Side-chain changes in a minibinder for an Actinocatenispora protein

A phenylalanine on a β-strand offers its aromatic ring at the site considered here, alongside the methionines and leucines of a helical region and an arginine in a loop. The target is a muconolactone isomerase domain-containing protein from Actinocatenispora, and the binder is a helical miniprotein of 68 residues. All structures and binding changes described here are computed predictions, not measurements.

Target sequence, possibly one domain of the protein: MRMMLRFEVDTEAGNELLRSGEMQKGMERMLGMLKPEAAYFFPVNGCRGGFLVFDLADPSQLVTLTEPLWTMLHARIEVTPAMSLDDLTSGLSSLAAS

Starting binder sequence: SDKEEEKEILFAFYFAMMQTDYIALHNQGKTNAEIVDEVLDLYGKYAEKDPEMYDQLAEEFRAFVAAQ

At the start, the binder's first helix lies against target Phe41, Met23 and Met27 and reaches Arg48, while its second helix meets the target between Asn15 and Gln24. Each design mutates the best binder so far, called the reference, and is compared with it.

The first design is Ala67→Ser, in the binder's third helix, where the alanine has no lasting contact with the target. Predicted affinity is essentially unchanged. The serine also stays clear of the target, so its hydroxyl presumably has nothing to offer the interface. The starting binder remains the reference.

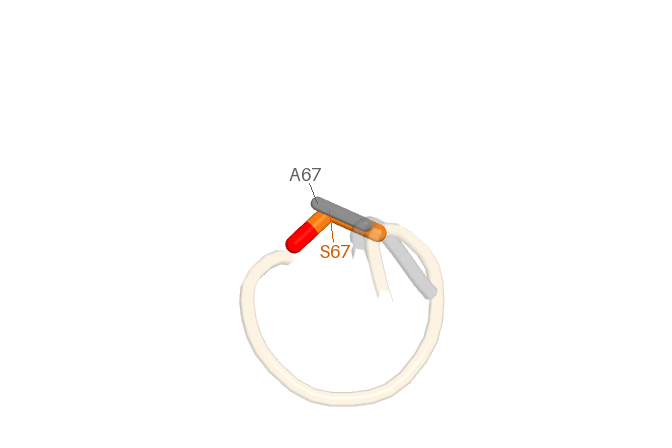
Ala67→Ser, with the old side chain in gray and the new one in orange; target residues are blue in close-ups, but none is near enough to appear here. Only one of the repeated predictions is pictured each time, with dashes for its possible hydrogen bonds; the text goes by what most predictions agree on, which may be fewer bonds.

Tyr46→Ile replaces a second-helix ring that rests on target Gln24. Computed binding goes up sharply, and this design becomes the reference. Ile46 itself makes no persistent target contact. Elsewhere, binder Asp41 gains a salt bridge to target Arg19, binder Glu6 no longer sits near the like-charged target Glu28, and binder Tyr14 loses a hydrogen bond to the Gln24 backbone. The benefit may be indirect, arising from how the helices settle on the target.

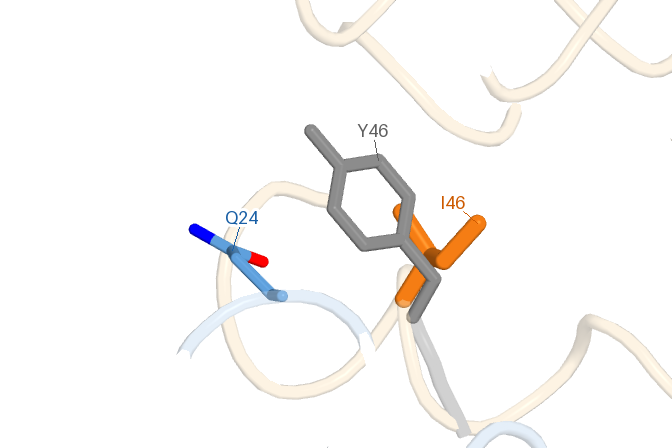
Tyr46→Ile, shown with target Gln24.

Glu5→Arg reverses a charge early in the first helix, where the glutamate has no regular partner on the target. The mutation is predicted to stabilize the complex and is carried forward. Arg5 hydrogen-bonds to the backbone of target Pro36 and Glu37, and binder Lys49 now meets target Gln24 and forms a salt bridge with Glu28. Arginine's guanidinium group is a good donor to backbone carbonyls, and it probably secures this end of the helix.

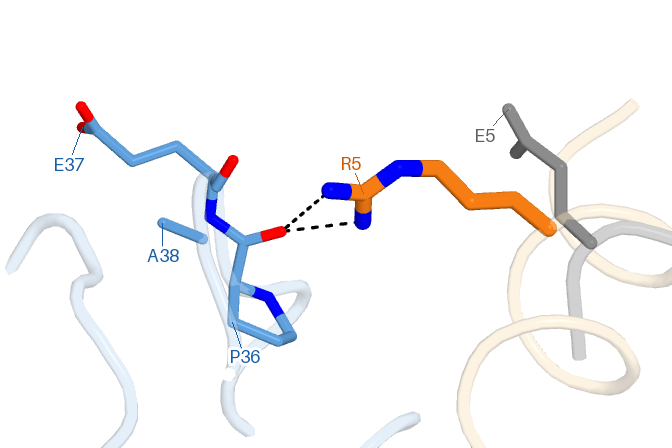
Glu5→Arg, shown with target Pro36, Glu37 and Ala38.

Asp21→Arg reverses a charge farther along that helix, where the aspartate forms a salt bridge with target Arg48. Predicted affinity decreases greatly, so Asp21 stays. The new arginine finds no stable partner. The likely cost is the lost ion pair, perhaps compounded by repulsion between the positive side chains.

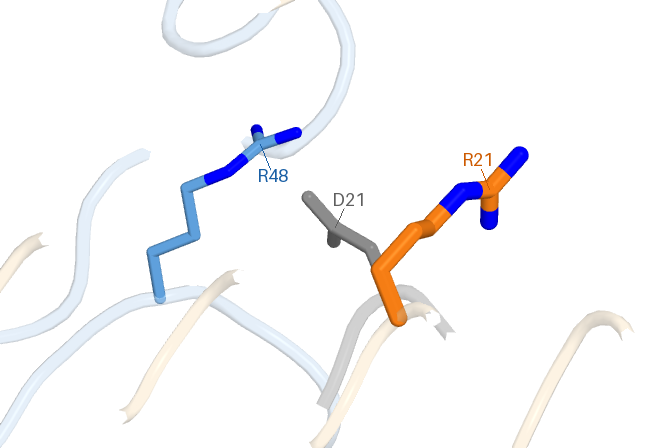
Asp21→Arg, shown with target Arg48.

Phe13→Ser puts a small polar residue in place of a first-helix ring nestled among target Phe7, Met23, Met27 and Phe41. Computed binding goes down, and the mutation is dropped. Of these partners, serine keeps only Phe41, while binder Met17 shifts from target Phe41 and Phe42 toward the methionines. Serine probably leaves this hydrophobic pocket underfilled.

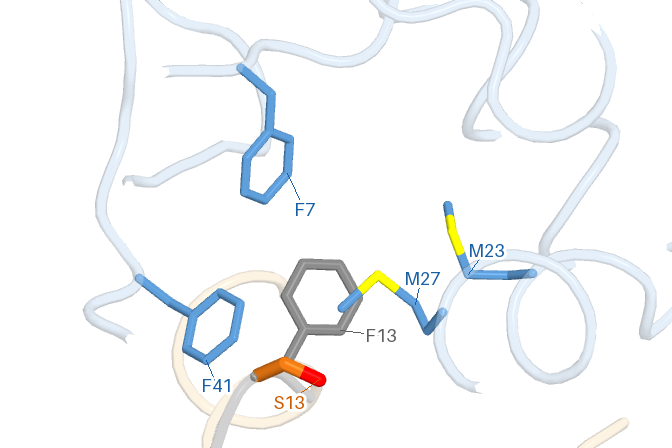
Phe13→Ser among target Phe7, Met23, Met27 and Phe41.

Arg5→Lys keeps the positive charge on the residue that bonds to the backbone of target Pro36 and Glu37. The change is predicted to destabilize the complex, and arginine is retained. Lysine does not engage the target consistently, and the salt bridge from binder Lys49 to target Glu28 also disappears. Charge alone seems insufficient, since lysine lacks arginine's reach and its flat array of hydrogen-bond donors.

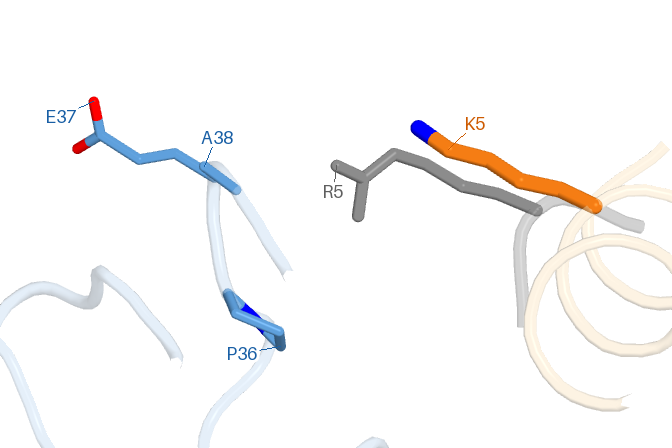
Arg5→Lys, with target Pro36, Glu37 and Ala38.

Tyr14→Lys alters a first-helix residue that, in the current reference, leans on target Leu18 and hydrogen-bonds to the backbone of Gln24. Predicted affinity decreases steeply, leaving the reference as it is. The mutant cannot be placed reliably on the target, so its contacts are unknown. A flexible, charged chain is plausibly a poor substitute for a ring lying against leucine.

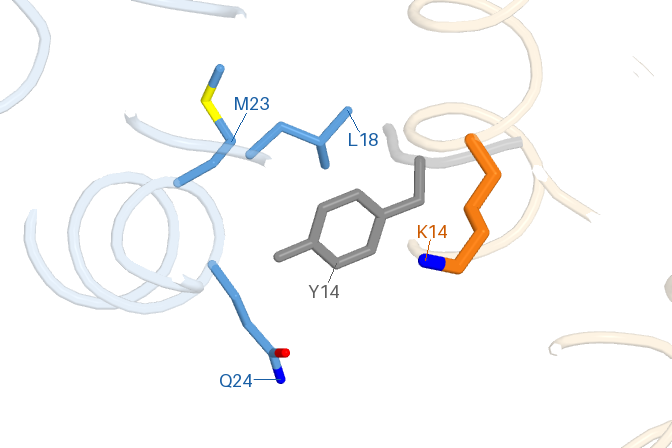
Tyr14→Lys, with target Leu18, Met23 and Gln24.

Met17→Gln brings an amide to a first-helix position that touches target Phe41, Phe42 and Arg48. Computed binding goes down by a wide margin, and methionine is kept. Glutamine holds on to Arg48 but loses the phenylalanines. Because the old and new side chains are similar in size, polarity is the likely problem: an amide is harder to strip of water than methionine's thioether.

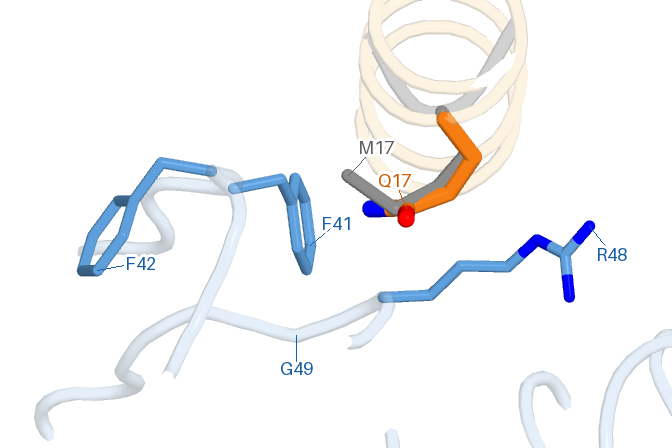
Met17→Gln beside target Phe41, Phe42, Arg48 and Gly49.

Ile46→Leu exchanges isomers at a position that only grazes target Gln24. This is predicted to destabilize the complex severely, so isoleucine remains. Leucine grazes Gln24 too, and that contact cannot explain the result. Elsewhere, binder Met17 loses target Phe41 and Phe42, and binder Leu10 trades target Gln24 for Leu31. Isoleucine's β-branched shape may position the helices in a way that neither leucine nor tyrosine does.

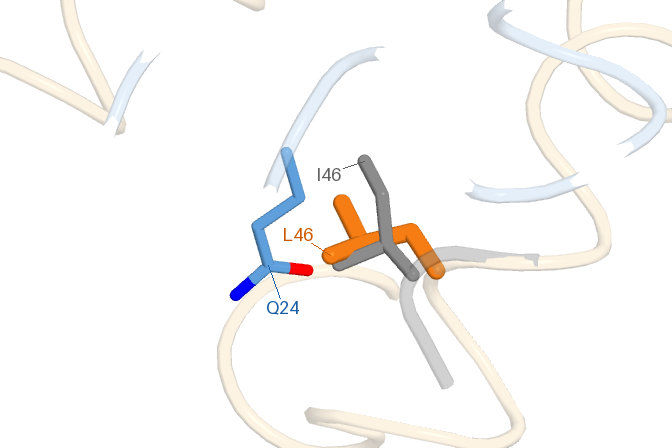
Ile46→Leu, with target Gln24.

Arg5→Ile places a branched hydrocarbon where arginine reaches the backbone of target Pro36 and Glu37. Predicted affinity decreases, and the reference stands. Isoleucine has no sustained target contact, and binder Lys49 loses its hold on target Gln24 and Glu28. Like glutamate and lysine, isoleucine does not make arginine's backbone hydrogen bonds, which suggests that they are what this position contributes.

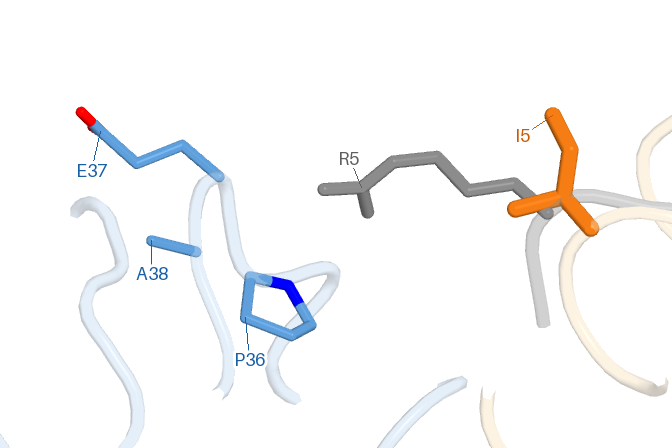
Arg5→Ile, with target Pro36, Glu37 and Ala38.

Tyr14→Ser retains a hydroxyl on a much shorter side chain, at the position that meets target Leu18 and the Gln24 backbone. Computed binding goes down heavily, and Tyr14 stays. Serine merely brushes Gln24 and no longer reaches Leu18. Taken with the lysine design, this suggests that the ring both supplies a packing surface and carries the hydroxyl out to its partner.

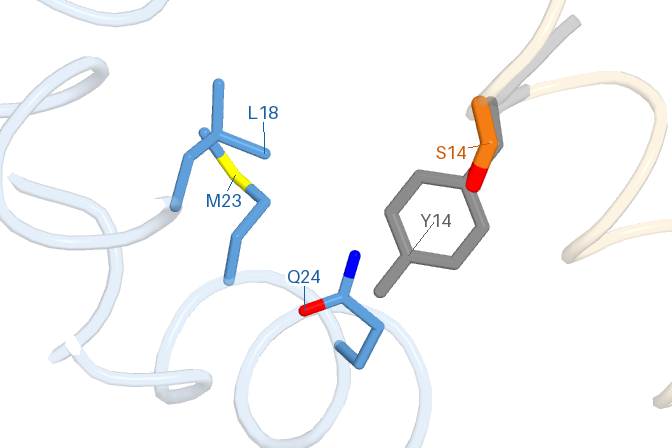
Tyr14→Ser, with target Leu18, Met23 and Gln24.

Ala16→Trp enlarges a first-helix residue whose methyl group sits against target Phe41. There is a large decrease in predicted affinity, and the design is set aside. No trustworthy bound arrangement emerges, so the tryptophan's contacts cannot be read. The helix probably passes too close to the target's strand to admit an indole ring.

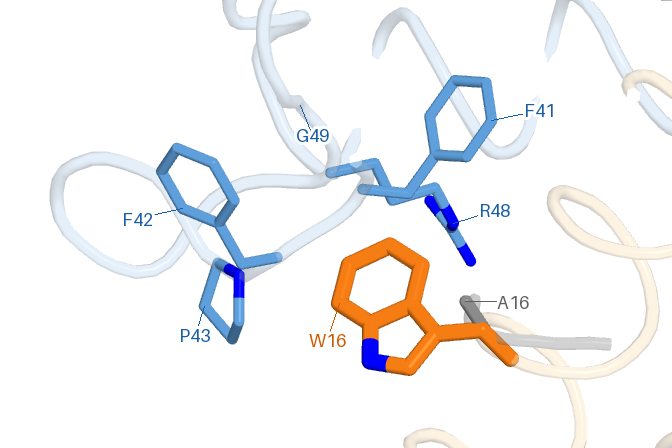
Ala16→Trp, with target Phe41, Phe42, Pro43, Arg48 and Gly49.

Phe13→Leu substitutes an aliphatic side chain for the ring held by target Phe7, Met23, Met27 and Phe41. The mutation is predicted to destabilize the complex strongly and is not kept. Leucine reaches only Met27 and Phe41, and binder Arg5 loses its bonds to the target backbone. The pocket appears to favor the size and flat shape of phenylalanine. The contacts at this position do not explain why leucine fares worse than the smaller serine.

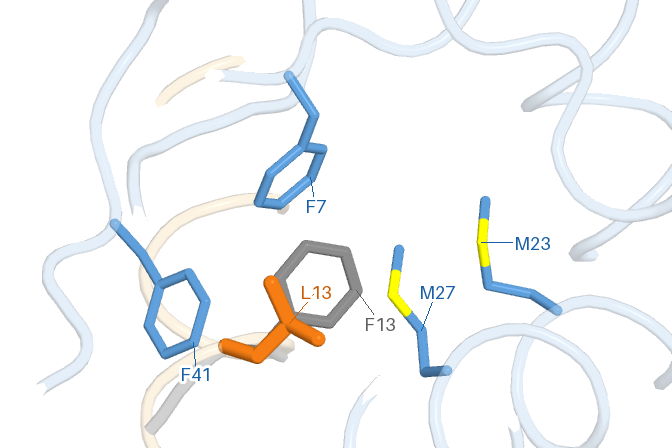
Phe13→Leu among target Phe7, Met23, Met27 and Phe41.

Lys49→Ile changes a second-helix residue that lies against target Gln24 and forms a salt bridge with Glu28. Predicted affinity increases, making this design the new reference. Isoleucine gives up the salt bridge but keeps the Gln24 contact, and binder Tyr14 now packs against Gln24 as well. Exposed salt bridges often contribute little because water competes for both charges, so firmer packing around the glutamine may outweigh the loss.

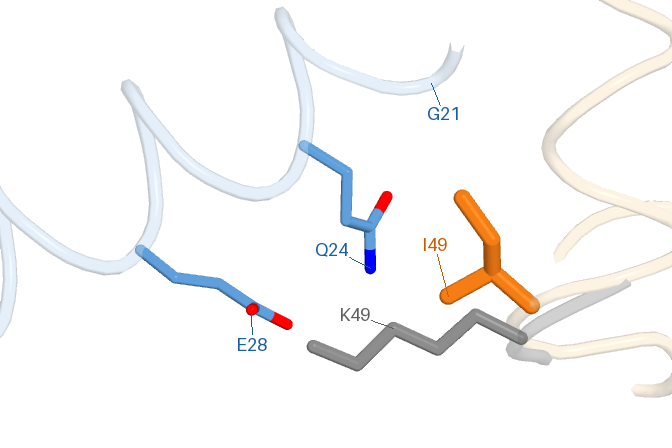
Lys49→Ile, with target Gly21, Gln24 and Glu28.

Ala12→Pro changes a first-helix residue in only glancing contact with target Phe41. Computed binding goes down, so alanine is retained. Proline touches Phe41 just as lightly, but binder Arg5, Glu6 and Phe13 lose contacts with target Glu37, Leu31 and Phe7, respectively, and Glu6 comes near the negative target Glu28. Proline lacks the backbone NH needed for helical hydrogen bonding and probably distorts the helix that carries these residues.

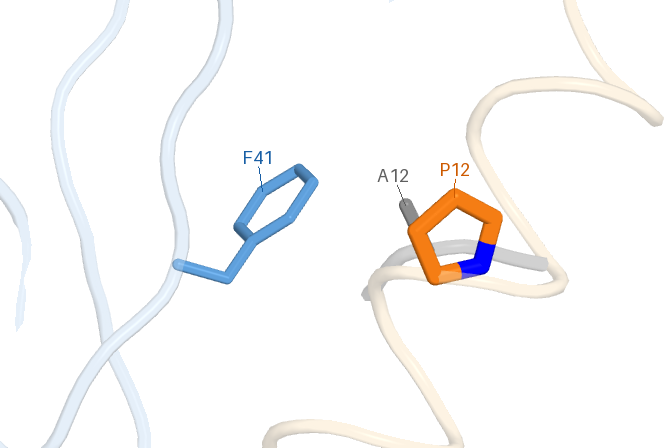
Ala12→Pro beside target Phe41.

Met17→Trp introduces a large aromatic group where methionine meets target Phe41, Phe42 and Arg48. Predicted affinity decreases sharply, and the reference is unchanged. Tryptophan keeps those partners and adds target Pro43 and Gly49, but binder Phe13, Ala16 and Thr20 lose target Phe7, Phe41 and Pro43, respectively. The indole may prop the helix away from the surface, gaining contacts at its neighbors' expense. Together with the glutamine design, this points to a space suited to a nonpolar chain of moderate size.

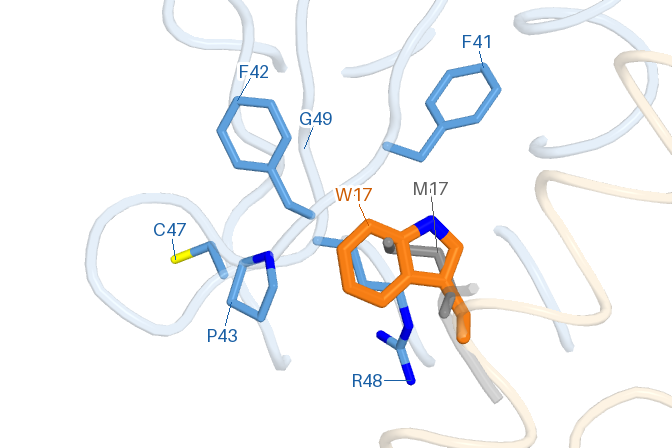
Met17→Trp, with target Phe41, Phe42, Pro43, Cys47, Arg48 and Gly49.

The best design overall is Glu5→Arg + Tyr46→Ile + Lys49→Ile. Its computed binding is far above that of the starting binder, and its interface is predicted with confidence.

Final binder sequence: SDKEREKEILFAFYFAMMQTDYIALHNQGKTNAEIVDEVLDLYGKIAEIDPEMYDQLAEEFRAFVAAQ

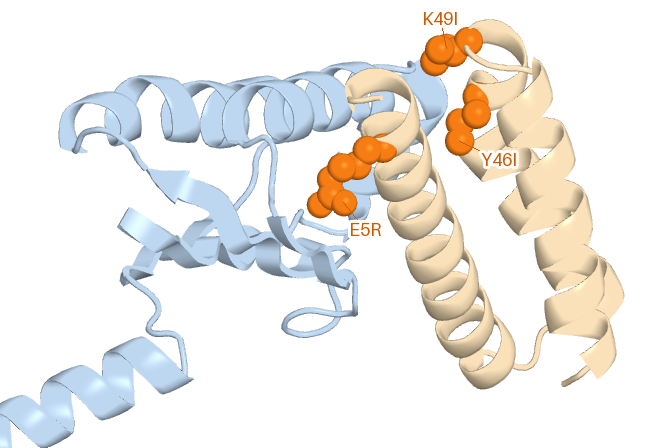
The whole final complex, with the target in pale blue, the binder in pale orange, and binder Arg5, Ile46 and Ile49 as orange spheres.

For this target, the predictions favor a first helix whose nonpolar face fits closely against the region around target Phe41. On the binder, that means an aromatic Phe13 in the pocket of phenylalanines and methionines, a small Ala16, a flexible and nonpolar Met17, and a Tyr14 that spans target Leu18 and Gln24. Polar anchors flank this face, with binder Arg5 bonding to the backbone of target Pro36 and Glu37, and binder Asp21 pairing with target Arg48. On the second helix, the predictions favor isoleucine at position 49, against target Gln24, and at position 46, where the effect seems indirect. Binder Ile9, Leu10, Leu42, Tyr43 and Lys45 also line the modelled interface, though no alternatives to them are tested.

The predictions argue against polar replacements in the hydrophobic center, tryptophan's bulk at positions 16 and 17, a positive charge facing target Arg48, and proline within the first helix. They also counsel care with exchanges that look conservative, since Arg5→Lys, Phe13→Leu and Ile46→Leu all preserve charge or hydrophobicity and still lower computed binding.